A histidine set in a helix, with a second histidine a turn away and leucines and an aspartate close by, marks the site of interest on this target, an ABM domain-containing protein from Endozoicomonas. The binder is a nanobody.

Target sequence: MKELPAFCSIHPYFRVKPERMDSFSQLMTDFVERTQNEEGVIFYGFTCHGNEVLCREAYINAHALLHHLDNVADLLDEASKIAELTRLEIHGSEADITHLREPLAKWQPDFYTFKLGFIH

Starting nanobody: QVQLVESGGRLVQTGGSLRLSCAASGDLSSIISMGWFRQAPGKEREFVAAIGRRSGLAYYADSVAGRFTISRDNAKNTVALQMNSLKPEDTAIYYCAARKLPGSLDVYDYWGQGTQVTVSS

Predicted complex (target, then binder):
Amino acid sequence: MKELPAFCSIHPYFRVKPERMDSFSQLMTDFVERTQNEEGVIFYGFTCHGNEVLCREAYINAHALLHHLDNVADLLDEASKIAELTRLEIHGSEADITHLREPLAKWQPDFYTFKLGFIH
Amino acid sequence: QVQLVESGGRLVQTGGSLRLSCAASGDLSSIISMGWFRQAPGKEREFVAAIGRRSGLAYYADSVAGRFTISRDNAKNTVALQMNSLKPEDTAIYYCAARKLPGSLDVYDYWGQGTQVTVSS
């Protein structure tokens, strides 16, 4: 068995106002374009179920995750005008999660400590 | 094109408090975050804290978490480090630093000259 993965991930769940899906689609494009050049991003992508949208995203550590949130802060503000953040999950090592508890507290995330698995 | 000037370093007693300030000037349009590093004699420079210019999110080294608080004043283009419960191991030259966009995660582009903090027993 390989060692546990050394990364963290953040999983925002959005419920988009149905009449604003075209606008949100443009924001998703903007998020992707802004994020793809970040040194610390491992993967980043949106998935949709009707007007419910999840971003699947992972970062090499807590610092990279916080950098991303700062990099896209203006886009997050725009998203909040047309979508509700209905759930936020943070997955990672206890060390990474410890760094994230206070700065992310305002969004009331659910924290999941990595227990078992691998990444190739 | 960015200048960083630290102030506030001095001698304080163990258990005491100190506030450092960093003033930024020049073309700040590309600066995404500012932070503090420190270097004790004979040791490598180490990260202390950083704060995002857009988000205001702060990140701290384990050794100072709970004791130090980084804050910003965007109107004055300053960043401050409030240091509480100081210990002798906090003795170091403290450097203000700034990172621009686009840029590397671990590379700060601009540095101040440093301010000495000494914590005595």

Every structure here is modelled, and every effect on binding is a computed judgment of that model, with nothing measured. Each mutant is made from the template, meaning the best design so far, and is compared with it. Residues are numbered sequentially along each chain, without an antibody numbering scheme.

## Mutant 1: I32L+L57F

The binder's Ile32 in CDR1 becomes leucine, and its Leu57 in CDR2 becomes phenylalanine. Neither has contacts to report, since the starting nanobody cannot be placed reliably on the target. Grafting I32L+L57F onto the template loosens its predicted grip. The mutant's placement is also uncertain, so contacts cannot explain the loss.

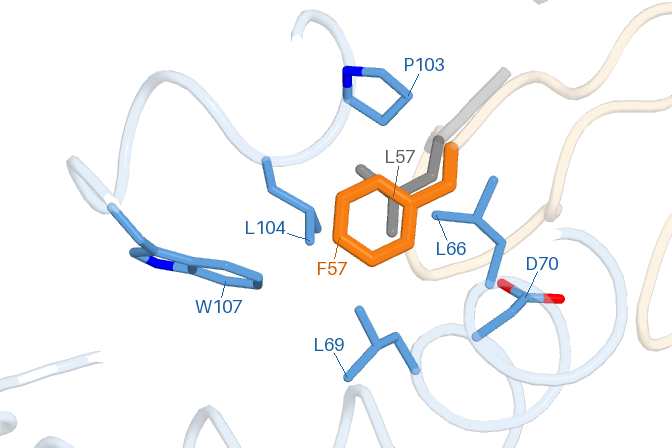
L57F is shown with the old side chain in gray, the new one in orange, and target residues including Leu66, Leu69 and Pro103 in blue. Dashes in these pictures mark polar contacts in a single prediction; the text follows the consensus of the predictions, so the two can differ.

## Mutant 2: Y59I

The binder's Tyr59 in CDR2, likewise without assignable contacts, trades its ring for a branched aliphatic side chain. Y59I makes predicted binding weaker. There is still no dependable complex to suggest why, and the starting design remains the template.

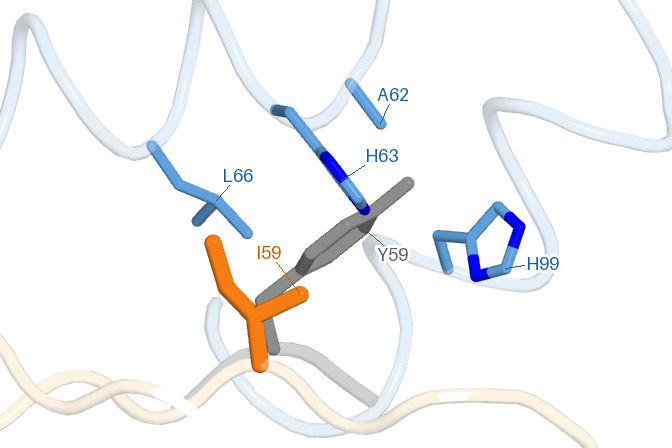
Y59I is shown with target Ala62, His63, Leu66 and His99.

## Mutant 3: R53L

Leucine replaces the binder's Arg53, a CDR2 residue with no defined partner. Against the target, the R53L mutant is predicted to perform better than the template. The nanobody can now be placed, with Leu53 just grazing target Asp70. So faint a contact hardly explains the gain, which may owe more to removing a long, charged side chain from the loop. R53L is carried forward.

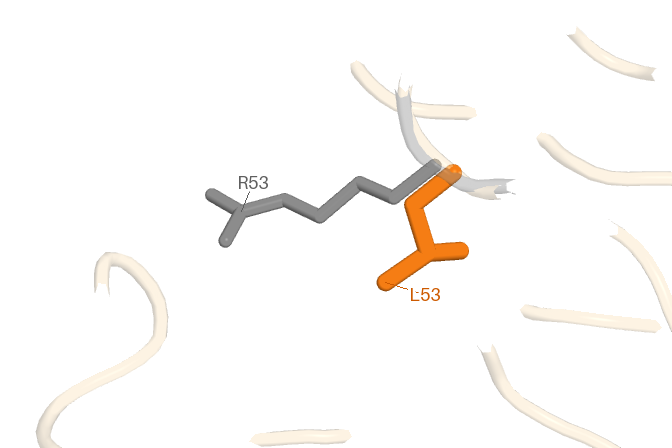
R53L is shown with no target residue near enough to draw.

## Mutant 4: L101N

The binder's Leu101 in CDR3, which brushes target His67 and Asn71, becomes asparagine. Adding L101N to the template improves its modelled grip. Asn101 has no lasting contact with the target, but its neighbors gain hydrogen bonds: the backbone of binder Pro102 bonds to target His67, and that of binder Gly103 to the backbone of target Glu39. The swap probably acts indirectly, by letting CDR3 settle differently. L101N joins the template.

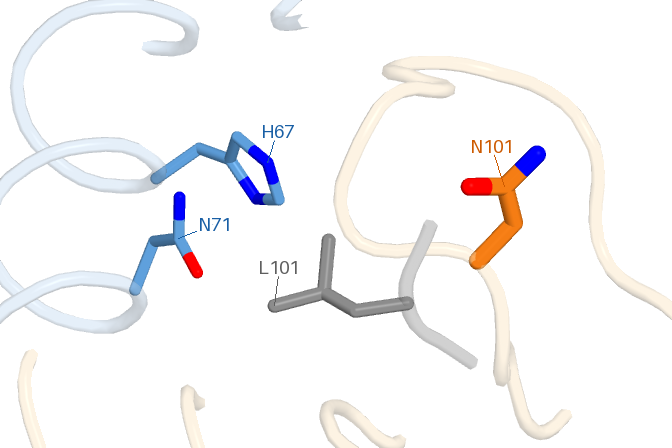
L101N is shown with target His67 and Asn71.

## Mutant 5: R54Y

Tyrosine replaces the binder's Arg54 in CDR2. The arginine rests on target Asp70, bonds to it through its own backbone and hydrogen-bonds to target Asn71, though it lies near the like charge of target Arg34. R54Y makes computed binding far weaker. Tyr54 lies instead against target Ala73 and Asp74 and hydrogen-bonds to target Asp77. The hold on Asp70 and Asn71 seems to be worth more than these new contacts and any relief from charge repulsion.

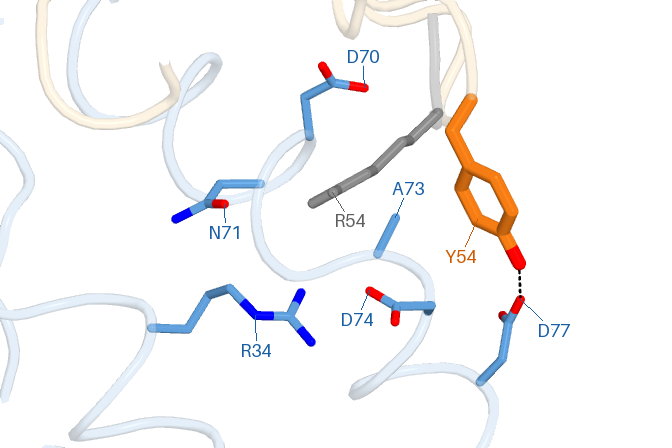
R54Y is shown with target Arg34, Asp70, Asn71, Ala73, Asp74 and Asp77.

## Mutant 6: G56R

The binder's Gly56 in CDR2, in glancing contact with target Asp70, becomes arginine. This mutant is predicted to perform far worse than the template. An arginine near an aspartate could in principle form a salt bridge, but the nanobody no longer docks convincingly. The loop may need glycine's small size or its unusual backbone freedom.

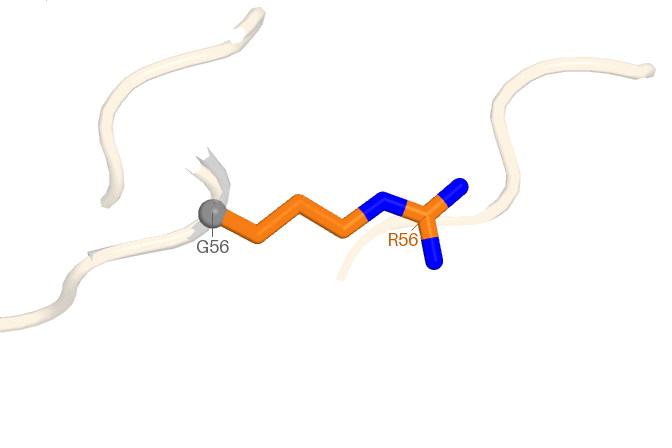
G56R is laid onto the template's pose, with no target residue close enough to draw.

## Mutant 7: L57P+L105Y

The binder's Leu57, which nestles against target Leu66, Leu69 and Pro103, becomes proline. Its Leu105 in CDR3, which covers target His63, Ala64 and His67 and makes a backbone hydrogen bond to target Glu39, becomes tyrosine. Grafting on L57P+L105Y greatly loosens the predicted grip, and no reliable placement survives. Proline could distort CDR2 and tyrosine could crowd the target helix, but the effects cannot be separated.

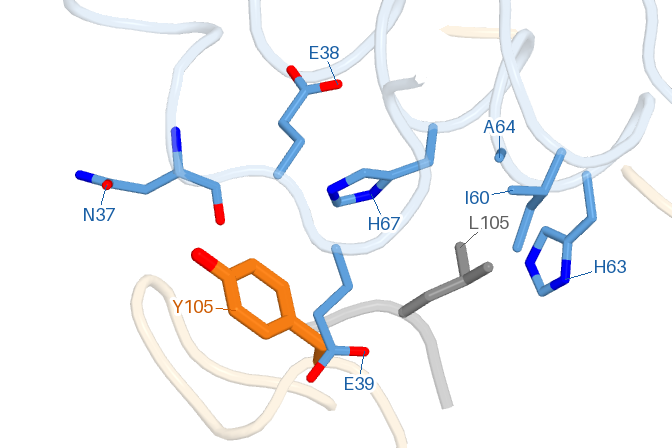
L105Y is laid onto the template's pose near target residues including Glu39, His63, Ala64 and His67.

## Mutant 8: S33E+R99L

The binder's Ser33 in CDR1, which has no persistent target contact, becomes glutamate. Its Arg99 in CDR3, which hydrogen-bonds to target His67, becomes leucine. S33E+R99L makes predicted binding far stronger.

Glu33 hydrogen-bonds to target His63 and His67, Leu99 only skims His67, and binder Ile32 comes to rest on target Asn71. The gain comes despite the loss of the backbone hydrogen bonds from binder Pro102, Gly103 and Leu105. A carboxylate is a good acceptor for histidine's ring NH and reaches farther than serine, while removing the arginine may clear its way to His67. That reading is an inference, as neither swap is tested alone. Both enter the template.

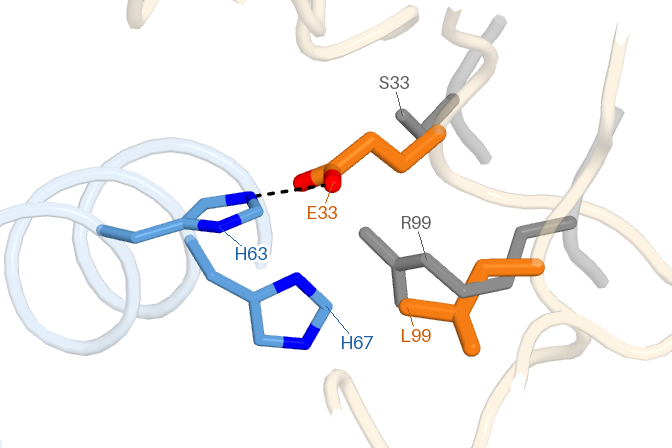
S33E+R99L is shown with target His63 and His67.

## Mutant 9: I32R

Arginine replaces the binder's Ile32, which now leans on target His67 and Asn71. Against the target, the I32R mutant is expected to perform worse than the template. Arg32 makes only slight contact with target Asp70. Elsewhere, binder Leu53 gains a backbone hydrogen bond to Asp70 and binder Arg54 a salt bridge to target Asp74, while binder Glu33 settles against target His63 and loses its bond to His67. The additions apparently fail to repay the weaker hold around His67.

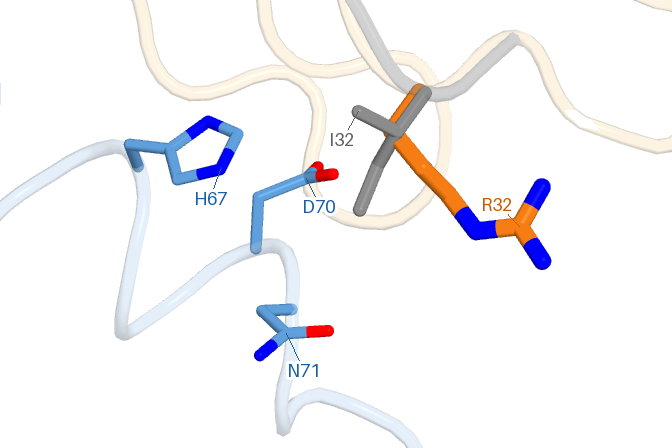
I32R is shown with target His67, Asp70 and Asn71.

## Mutant 10: L53T+S55E

In the binder's CDR2, Leu53 becomes threonine and Ser55 becomes glutamate. The leucine only grazes target Asp70, whereas the serine sits against it and bonds to it through both side chain and backbone. Putting L53T+S55E on the template loosens its computed grip.

Both new residues make backbone hydrogen bonds to Asp70. Glu55 also touches target Ala73 and forms a salt bridge with target Lys106, and binder Arg54 pairs with target Asp74. However, the serine's side-chain bond is gone, binder Leu57 leaves target Leu66 and Pro103, and binder Ile32 leaves target Asn71. Whichever swap is responsible, salt bridges look like poor compensation for this lost packing.

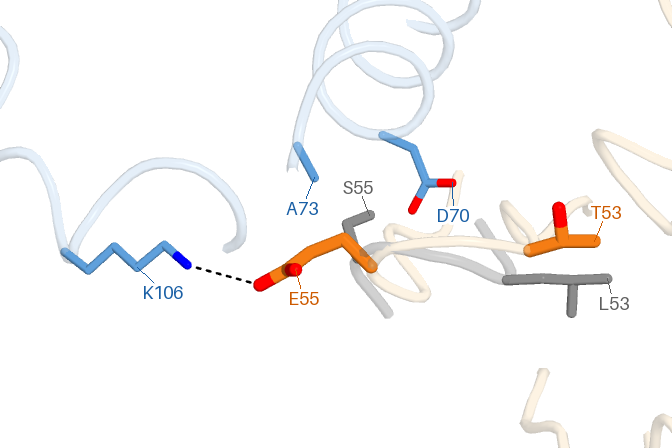
L53T+S55E is shown with target Asp70, Ala73 and Lys106.

## Mutant 11: Y108R

The binder's Tyr108 in CDR3, which has only marginal contact with target His63, becomes arginine. Y108R makes modelled binding much weaker. Arg108 touches His63 just as lightly, but binder Glu33 loses its hydrogen bond to target His67. The new positive charge may draw the glutamate away, or the ring may have braced the loops. The direct contacts alone do not explain so large a drop.

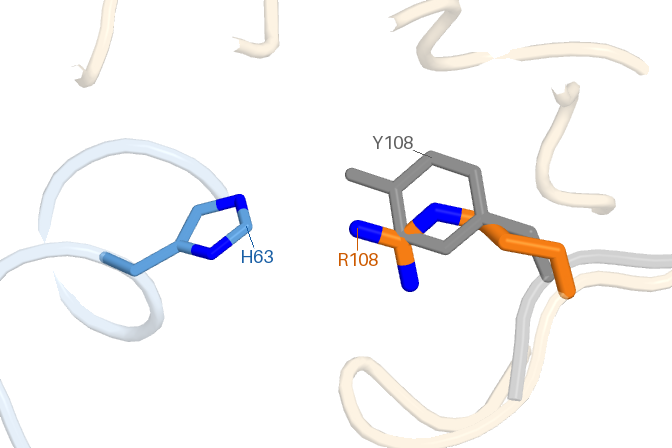
Y108R is shown with target His63.

## Mutant 12: E33H+L57Y

Histidine replaces binder Glu33, the partner of target His63 and His67, and tyrosine replaces binder Leu57 on the patch formed by target Leu66, Leu69 and Pro103. The mutant is predicted to fare far worse than the template, and its position on the target becomes uncertain. Losing the carboxylate, crowding the patch or both could be the cause.

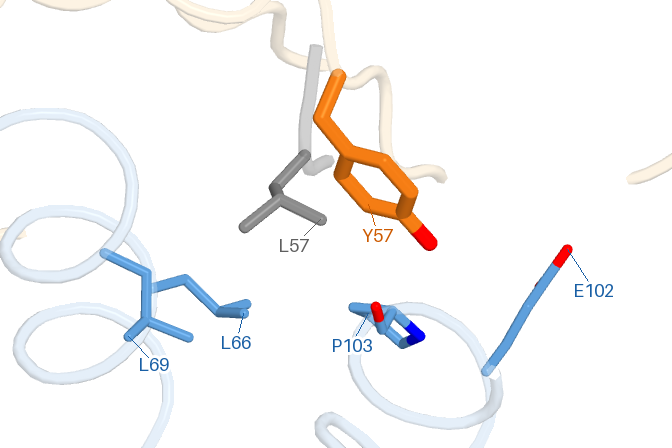
L57Y is shown with target Leu66, Leu69, Glu102 and Pro103.

## Mutant 13: G56L+Y59H

The binder's Gly56, at the edge of target Asp70, becomes leucine. Its Tyr59, which spans target Ala62, His63, Leu66 and His99, becomes histidine. Grafting G56L+Y59H onto the template sharply loosens its predicted grip.

Leu56 still only brushes Asp70, and His59 keeps just His63 and Leu66. Binder Phe47 parts from target His63 and binder Glu33 loses its bond to target His67, though new contacts appear, including binder Leu57 with target Trp107. The smaller ring probably covers too little surface, and losing the glycine may add to the cost.

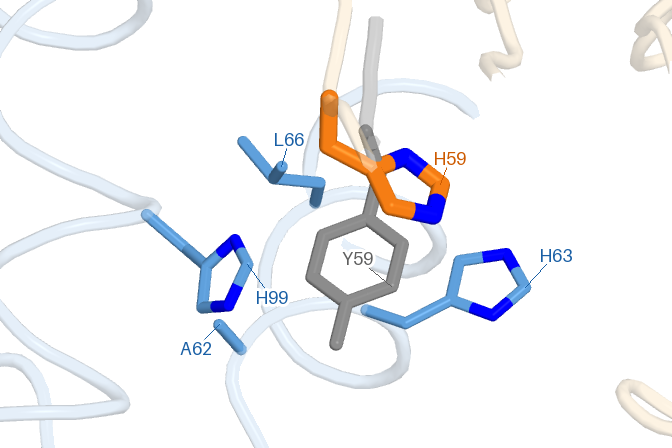
Y59H is shown with target Ala62, His63, Leu66 and His99.

## Mutant 14: E33Y+L57F

Aromatic rings replace binder Glu33, which bonds to target His63 and His67, and binder Leu57, which sits on the target's leucine and proline patch. E33Y+L57F makes expected binding far weaker. The model offers no trustworthy arrangement to inspect. As with E33H+L57Y, a lost charge and added bulk are both plausible reasons.

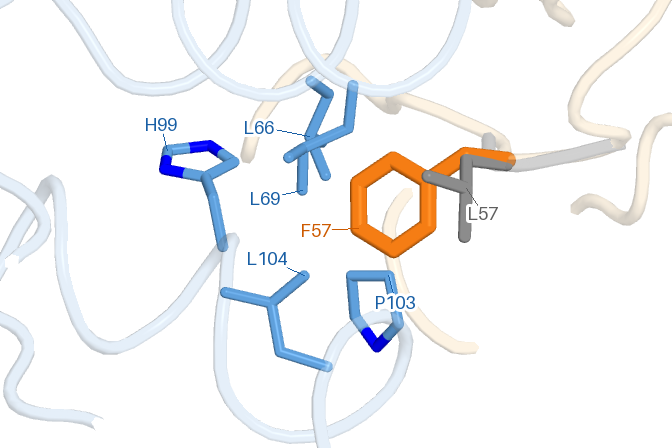
L57F is laid onto the template's pose near target Leu66, Leu69, His99, Pro103 and Leu104.

## Mutant 15: Y59Q

Glutamine replaces the binder's Tyr59, removing the ring that lies across target Ala62, His63, Leu66 and His99. Against the target, the Y59Q mutant is computed to perform far worse than the template. Gln59 retains only His63 and Leu66. Binder Ile32 and Glu33 gain some packing, but binder Phe47 leaves target His63, binder Tyr60 loses its backbone bond to target His99, and Glu33 loses its bond to target His67. Together with the isoleucine and histidine results, this suggests that tyrosine's broad ring fills this surface and steadies the contacts around it.

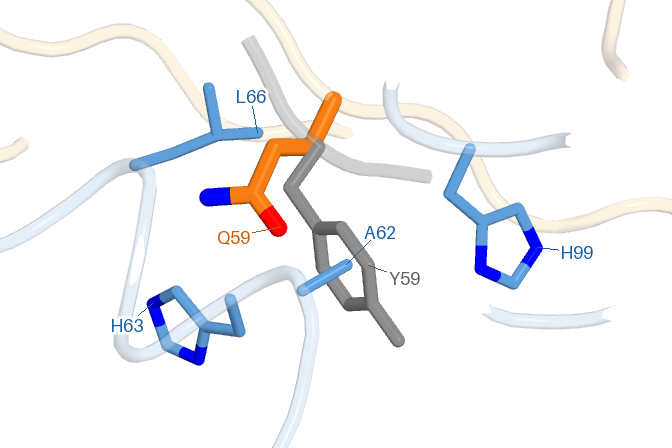
Y59Q is shown with target Ala62, His63, Leu66 and His99.

## Mutant 16: L57W

The binder's Leu57, seated on target Leu66, Leu69 and Pro103, becomes tryptophan. Adding L57W to the template greatly loosens its modelled grip. Trp57 lies against target His63, Leu66 and Asp70, with hydrogen bonds to Asp70 and the Leu66 backbone, but it gives up Leu69 and Pro103. The indole appears too large for the leucine's seat, and polar contacts do not seem to replace that hydrophobic fit.

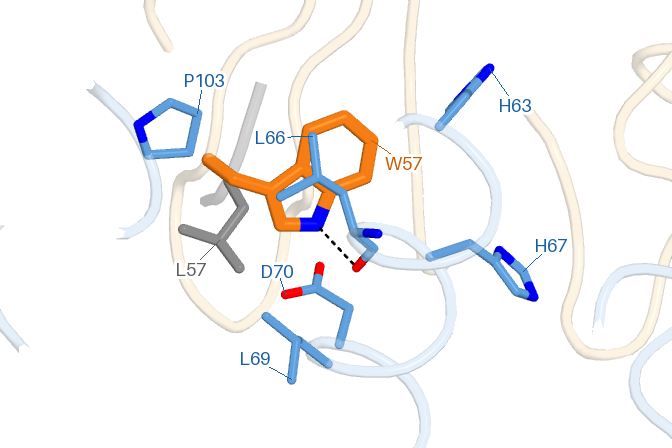
L57W is shown with target His63, Leu66, His67, Leu69, Asp70 and Pro103.

## Mutant 17: L57V

Valine shortens the binder's Leu57 by one carbon, at the same patch of target Leu66, Leu69 and Pro103. L57V makes predicted binding far weaker. The nanobody cannot be placed with any assurance, so there are no contacts to read. Valine branches nearer the backbone and may fall short of the patch. Taken with tryptophan, it suggests that shape matters here as well as hydrophobicity.

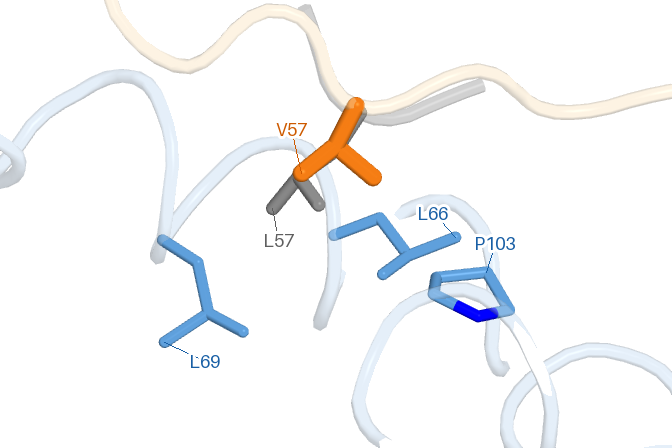
L57V is shown with target Leu66, Leu69 and Pro103.

## The resulting design

The best design is mutant 8, which carries S33E+R53L+R99L+L101N. It is predicted to bind far better than the starting nanobody, and its interface is modelled with confidence.

Final nanobody: QVQLVESGGRLVQTGGSLRLSCAASGDLSSIIEMGWFRQAPGKEREFVAAIGLRSGLAYYADSVAGRFTISRDNAKNTVALQMNSLKPEDTAIYYCAALKNPGSLDVYDYWGQGTQVTVSS

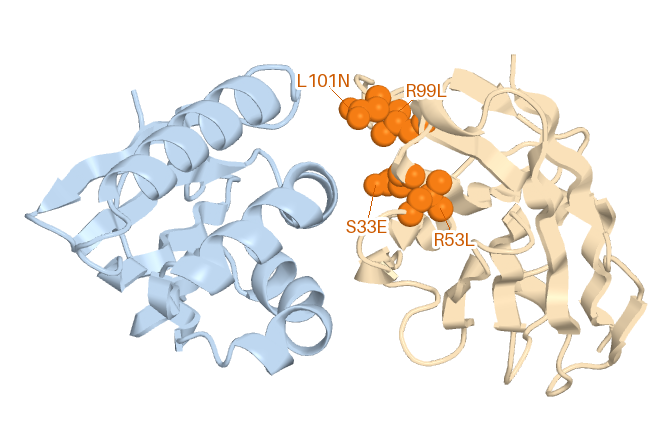
The whole complex is shown with the target in pale blue, the binder in pale orange, and the side chains that differ from the start as orange spheres.

The predictions favor a binder that surrounds target His63 and His67. Glutamate at binder position 33, introduced together with leucine at 99, hydrogen-bonds to both, while binder Ile32, Phe47 and Leu105 supply nonpolar surface around them. Loss of the glutamate's bond to His67 recurs among mutants with weaker predicted binding, even when the swap lies elsewhere.

Beside the histidines, the models favor leucine at binder position 57 for target Leu66, Leu69 and Pro103, and tyrosine at 59 to reach from target Ala62 to His99. Binder Arg54 and Ser55 provide hydrogen bonds around target Asp70 and Asn71, with glycine preferred at binder position 56. Binder Tyr60 and Asp62 bond to target His99, and binder Ser104 to target Glu39, though no swap tests these. Binder Leu53 and Asn101 seem to help indirectly.

The predictions argue against a larger or shorter side chain at binder position 57, a smaller one at 59, tyrosine at 54, and arginine at 32, 53, 56 or 108. They also disfavor extra salt bridges or hydrogen bonds gained at the expense of the hydrophobic fit or the hold on the target's histidines.